The binder covered a patch on a SnoaL-like domain-containing protein from the Fusarium sambucinum species complex. A target helix ran through the middle of this surface, exposing methionine and tyrosine between charged residues, with strands on one side and a loop on the other. The binder, an 82-residue miniprotein, lay across it using its first two helices.

Target sequence: MSQTTSKAGEFRSLYQKYIESFNTRDFEVMKSFYASPVNVMDKRQEPDDIIAMCKYLLESFPDWKGEVRHIVIEGDYMTVHFKDSGTHQGEFRGYQATGRKVETTEVSLYHVVDGKFAEVWPLVDFDTVVEQIK

Starting binder: DSDERRIKAIAKFLARLLKKWMKEGEDRDEIKKRLARLLILFNYMHGFSPSEIRKIWKELLKKLDDDGDGDDDDFDRARFRR

The two are predicted to dock like this:
């Protein structure tokens, strides 16, 4: 009998590889974790759309990174709580670069189907980011 | 810090993607589909006004239609710089 690998263990391993791909800016690898099409906030999108959003953010905060704090898994759903951080090095929401470090919270929900993220609800507290760069 | 500056930032980013895809020879209808999906996502994720997003959409479509010539700079400058 093979070693029993829990679904939760598989999802955690999947996510660690995924977040490493973002933190190393390996967008081709990052893109490969998503289904095509993928639903984002209940809207039909493509993995390239998610990458475009990431690139938009990185123009303002080139060192943006997500530190995973908690992962909660039930069935085929995974919620990830992050501490996100970066340095304000480009224009963001009308505010020119300030050089300030920012921190915020992200809670993102994923529906995993056949080892891919088929649906995602990414909720990043950008209002808190704006308060830090005003 | 005004809505105008915020909208300009997203418009510039999307215009760069549009120009990249045109330069790469991507199909015009495919470019439109990608831009439409991105505008939906940006509107939801970043809280942009739907009316301002519609203005961006209109300008992007015009730029897409003007892709092949020395183009009408006067017309494009007037519309884009608003």
């Amino acid at each position: 009998m093979s070693q029993t690998t829990s679904k939760a263990g598989e999802f955690r391993s999947l996510y660690q590889k995924y977040i490493e791909s973002f933190n190393t800016r390996d967008f081709e690898v990052m893109k490969s974790f998503y289904a095509s099409p993928v639903n984002v906030m209940d809207k039909r999108q493509e993995p390239d759309d998610i990458i475009a959003m990431c690139k938009y953010l990185l123009e303002s905060f080139p060192d943006w990174k997500g530190e995973v704090r908690h992962i909660v898994i039930e069935g085929d759903y995974m919620t990830v709580h992050f501490k996100d951080s970066g340095t304000h090095q480009g224009e963001f929401r009308g505010y020119q670069a300030t050089g300030r470090k920012v921190e915020t919270t992200e809670v993102s929900l994923y529906h995993v189907v056949d080892g891919k993220f088929a649906e995602v609800w990414p909720l990043v507290d950008f209002d808190t980011v704006v308060e830090q760069i005003k | 810090d005004s809505d105008e500056r915020r909208i300009k930032a997203i418009a510039k980013f999307l215009a760069r993607l549009l120009k990249k895809w045109m330069k790469e020879g991507e199909d015009r209808d495919e470019i439109k589909k990608r831009l439409a999906r991105l505008l939906i996502l940006f509107n939801y994720m970043h809280g942009f006004s739907p009316s301002e997003i519609r203005k961006i959409w209109k300008e992007l479509l015009k730029k897409l239609d003007d892709d092949g010539d020395g183009d009408d700079d006067d017309f494009d400058r007037a519309r884009f710089r608003r």

All structures and effects on binding described here came from a prediction model, so they are plausible estimates rather than measurements.

## Mutant 1: F42M

F42, in the binder's second helix, rested on M53 and Y56 of the central target helix. Replacing it with methionine left predicted affinity about the same. M42 reached both residues, suggesting that a flexible hydrophobic chain could stand in for the ring. The starting design remained the current lead.

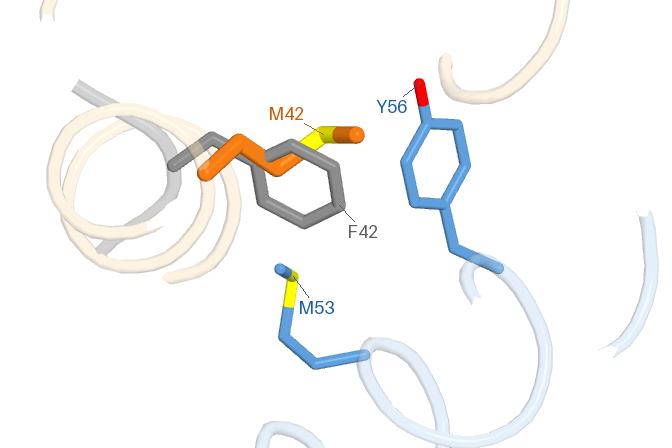
F42M beside target M53 and Y56, with the old side chain gray, the new one orange and target residues blue. Here and below, any dashes link polar atoms that lie close in one sampled model; the discussion ignores those that don't recur across predictions.

## Mutant 2: R6L

In the binder's first helix, R6 lay against R93 of the target loop. The substitution to leucine was predicted to diminish binding and was dropped. L6 still touched R93, so the contacts offered little explanation; perhaps this polar edge suited a hydrophobic residue poorly.

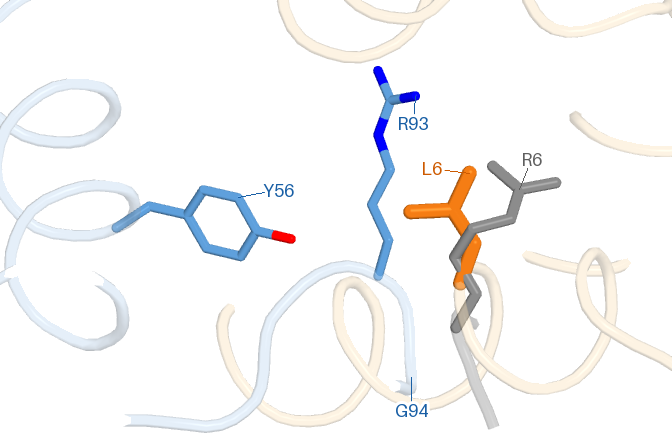
R6L with target Y56, R93 and G94.

## Mutant 3: F13L

F13, also in the first helix, spread over target A52, K55, Y56 and E59. With leucine there, predicted affinity fell sharply. L13 retained only Y56, probably because it lacked the broad face needed to span adjacent turns of the target helix. Phenylalanine stayed.

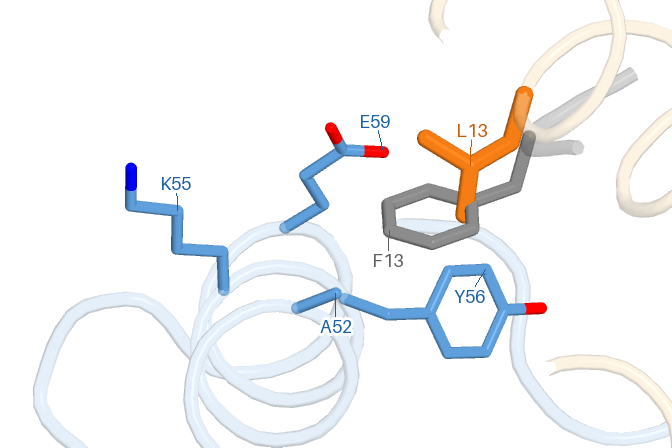
F13L with target A52, K55, Y56 and E59.

## Mutant 4: Y44Q

The binder's Y44 leaned from the second helix onto target M41. Glutamine in its place was predicted to boost binding, and this mutant became the current lead. Q44 kept that contact, added one with target K43 and hydrogen-bonded to the M41 backbone. A slim amide may have fitted this exposed backbone better than a bulky ring. The bond alone was probably not the whole reason, since Y44 had formed one in the F42M mutant without a net gain.

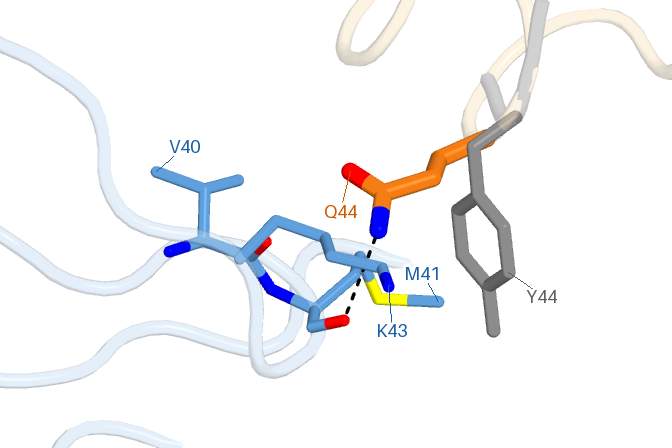
Y44Q with target V40, M41 and K43.

## Mutant 5: H46F

Near the end of the second helix, the binder's H46 hydrogen-bonded to target R93 and touched both it and F126. The predicted effect of phenylalanine was positive, and H46F joined Y44Q in the current lead. F46 nestled among target M53, Y56, F92 and F126, a hydrophobic cluster that presumably favored a nonpolar ring over imidazole. The binder's S2 and R5 also gained contacts with target G94.

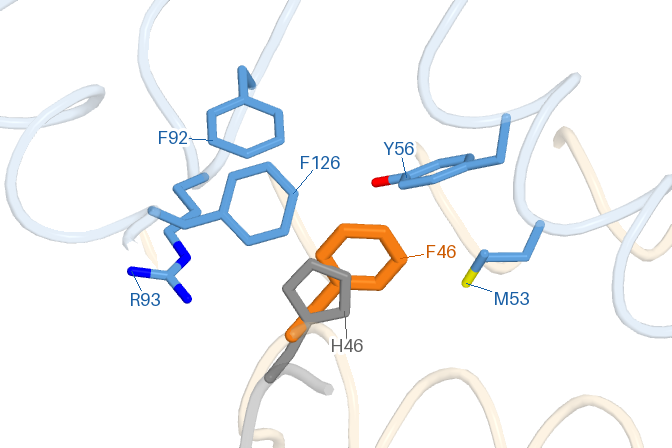
H46F with target M53, Y56, F92, R93 and F126.

## Mutant 6: R37I

R37, in the binder's second helix, formed a salt bridge with target D49 and a backbone hydrogen bond with Q45, while lying along Q45, E46 and D49. Isoleucine was predicted to destabilize the complex severely and was not kept. The model could no longer place the binder reliably, plausibly because a short, uncharged side chain could not engage this acidic patch.

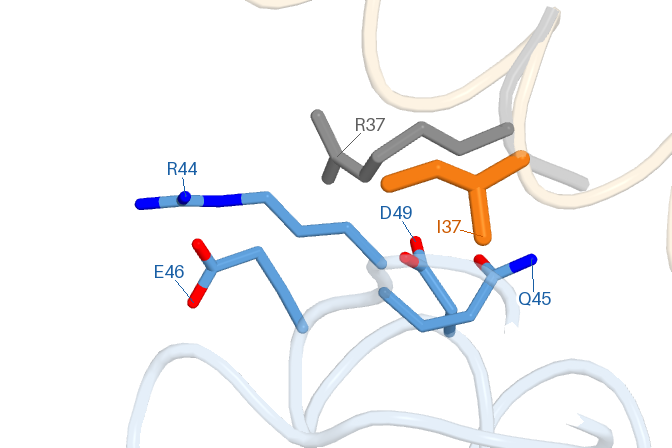
R37I superposed on the earlier pose, with target R44, Q45, E46 and D49.

## Mutant 7: R37K

Lysine was next at the same position, preserving the charge with which R37 paired with target D49. Predicted affinity again fell steeply, and arginine stayed. K37 retained the backbone hydrogen bond with target Q45 but lost the salt bridge and the packing. Together, the two mutants suggested that the site needed arginine's reach and flat guanidinium group as well as its charge.

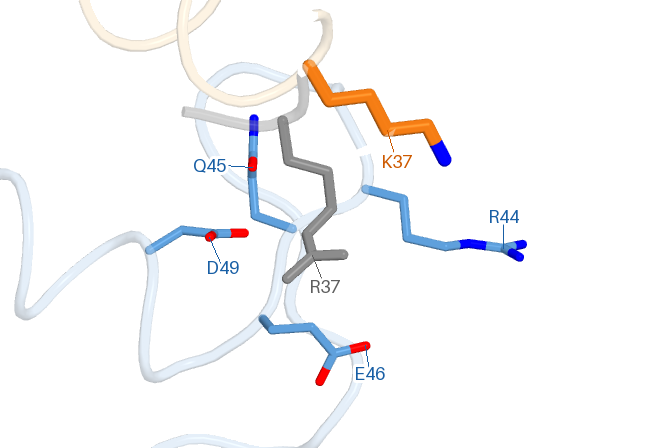
R37K with target R44, Q45, E46 and D49.

## Mutant 8: R6K

In the current lead, the binder's R6 touched target R93, bringing like charges close together. Changing it to lysine made no appreciable difference to predicted binding, and the lead was unchanged. K6 preserved both the contact and the charge pairing, so it probably presented much the same surface.

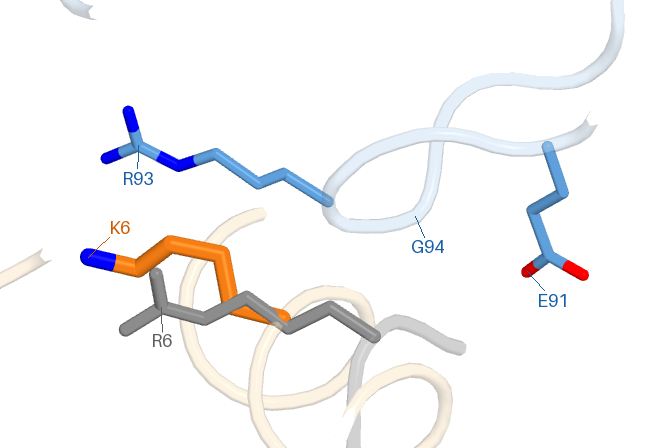
R6K with target E91, R93 and G94.

## Mutant 9: F46K

This substitution put lysine where the binder's F46 met target M53, Y56, F92 and F126. The predicted effect was strongly negative, so F46 was retained. K46 found no stable partner, and the binder's F13 and M45 lost target K55 and P122, respectively, although M45 picked up F126. Burying a charge in the hydrophobic cluster was probably too costly.

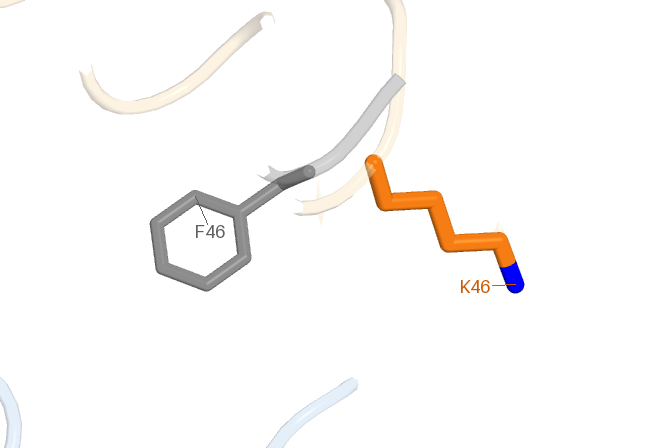
F46K, with the earlier binder superposed on the new pose.

## Mutant 10: I10A

I10, in the binder's first helix, pressed against target Y56. Trimming it to alanine was predicted to stabilize the complex, and I10A was added to the current lead. A10 still touched Y56, while the binder's L41 gained target Q45 and its F42 lost M53. These shifts did not clearly explain the gain, though less bulk may have let the helices settle more comfortably around Y56.

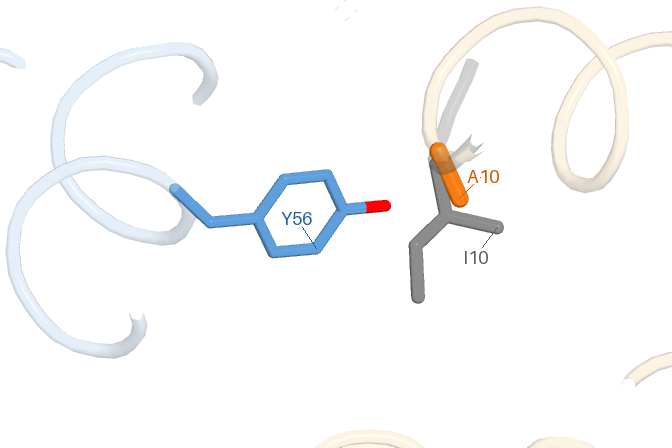
I10A with target Y56.

## Mutant 11: M45Q

The binder's M45 extended from the second helix to target M53 and P122. Predicted affinity held steady with glutamine, which was not carried forward. The new side chain kept M53 but not P122, and the binder's Q44 lost its hydrogen bond to the target M41 backbone. A flexible, unbranched polar chain appeared to be an adequate replacement.

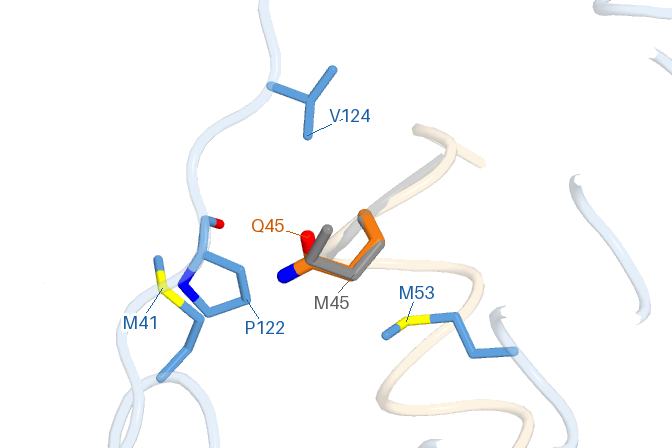
M45Q with target M41, M53, P122 and V124.

## Mutant 12: R6N

Asparagine removed the charge that the binder's R6 held against target R93. The predicted effect was neutral, and R6 stayed. N6 only grazed target R93 and G94, and the binder's S2 lost G94. Any relief from repulsion may have been offset by lost contact. With lysine and asparagine tolerated but leucine disfavored in the starting design, polarity seemed to matter more here than charge.

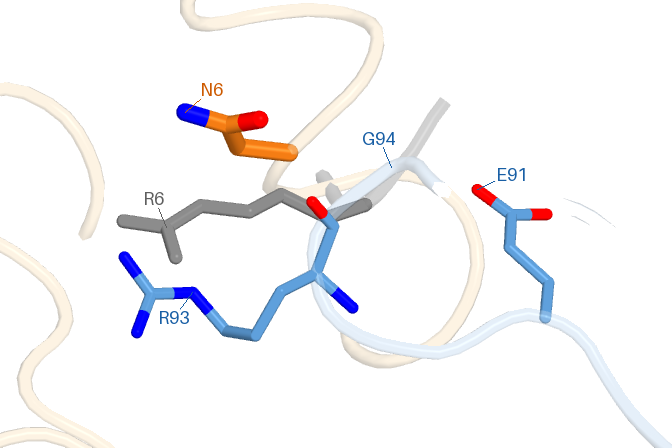
R6N with target E91, R93 and G94.

## Mutant 13: M45I

Isoleucine was then tried in place of the binder's M45, the partner of target M53 and P122. It was predicted to diminish binding greatly and was discarded. No dependable binding pose emerged. Since glutamine had been tolerated, shape was a likelier cause than polarity: branching next to the backbone may have crowded the site or strained the helix.

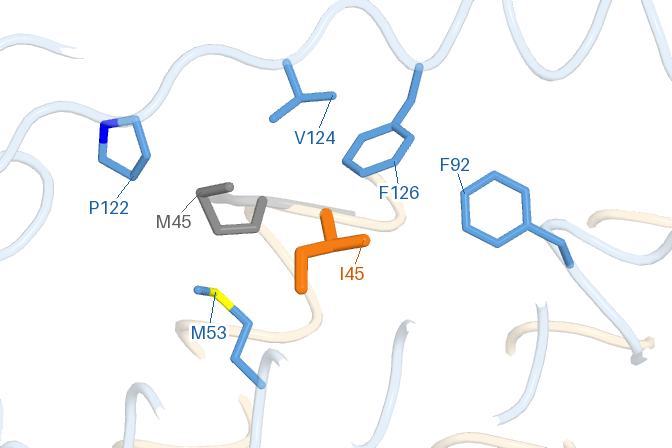
M45I superposed on the earlier pose, with target M53, F92, P122, V124 and F126.

## Mutant 14: R5Q

Early in the first helix, the binder's R5 hydrogen-bonded to the backbone of target G94 and touched Q96. With glutamine, the complex was predicted to be about as stable as before, and the current lead stood. Q5 bonded to target Q96 instead, apparently trading one peripheral polar contact for a comparable one.

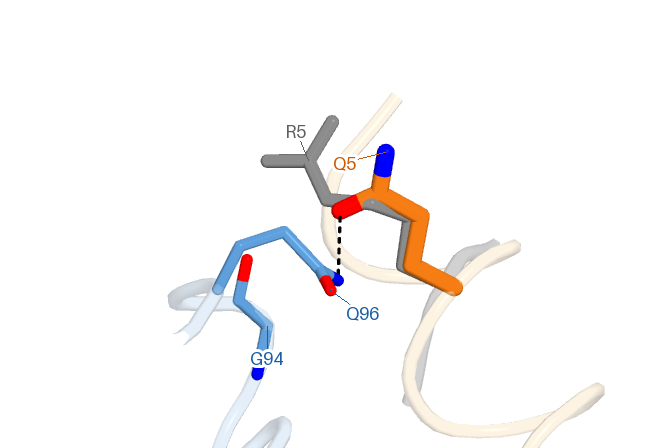
R5Q with target G94 and Q96.

## Mutant 15: L17W

L17, in the binder's first helix, only brushed target A52. Enlarging it to tryptophan left predicted binding essentially unchanged, so leucine stayed. W17 packed against A52, and the binder's L38 and F42 gained target M53, but its A10 lost Y56. The added bulk seemed to redistribute contacts without improving the overall fit.

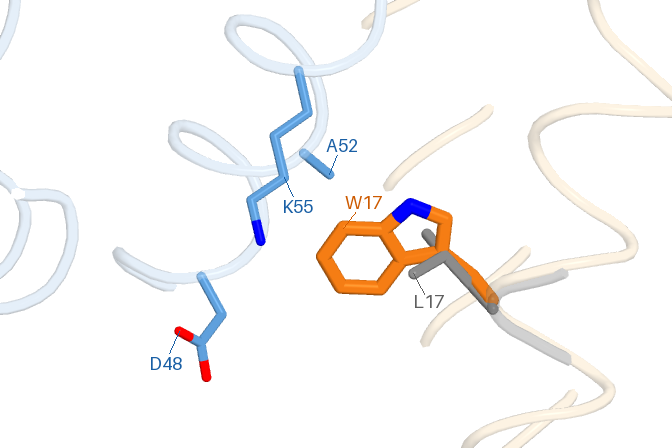
L17W with target D48, A52 and K55.

## Mutant 16: L38Q

L38, in the binder's second helix, sat on target D49 and A52. Predicted affinity neither rose nor fell appreciably with glutamine, and the substitution was not adopted. Q38 hydrogen-bonded to the target backbone at D49 and M53, while the binder's R37 lost target E46. The new bonds may have roughly compensated for the lost packing.

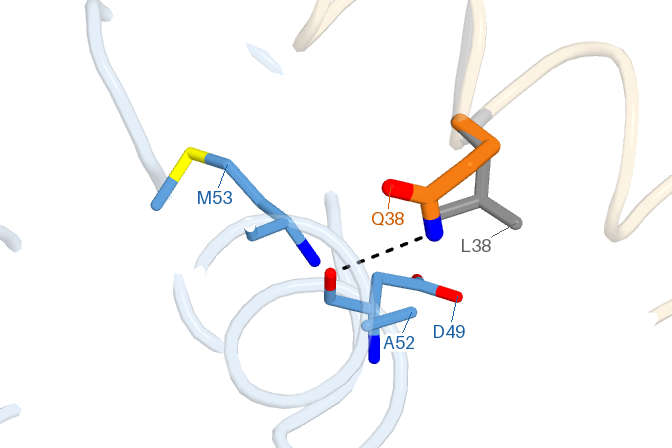
L38Q with target D49, A52 and M53.

## What the target wants

The best design carried I10A, Y44Q and H46F. It was predicted to bind far better than the starting binder, with a confidently modelled interface.

Final binder: DSDERRIKAAAKFLARLLKKWMKEGEDRDEIKKRLARLLILFNQMFGFSPSEIRKIWKELLKKLDDDGDGDDDDFDRARFRR

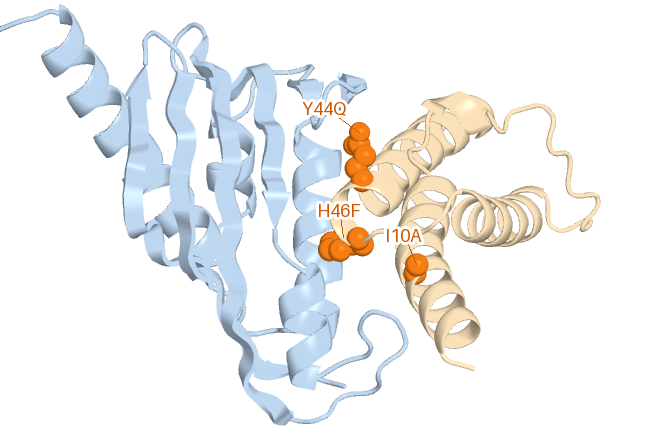
The final complex, with the target pale blue, the binder pale orange and side chains that differ from the start as orange spheres.

The predictions favored an interface carried by binder positions 13, 37 and 46: a broad aromatic ring at 13 across the target helix from A52 to E59, arginine at 37 against target D49, and phenylalanine at 46 in the cluster around target M53, Y56 and F126. Around these, they preferred a small residue at binder position 10 beside target Y56, glutamine at 44 by target M41, and an unbranched chain at 45. Binder positions 5, 17, 38 and 42 each accepted the alternative tried, and position 6 accepted polar ones.

The changes they argued against were shrinking the binder's F13, replacing R37 even with lysine, and placing a positive charge at 46, a β-branched residue at 45 or, less severely, leucine at 6.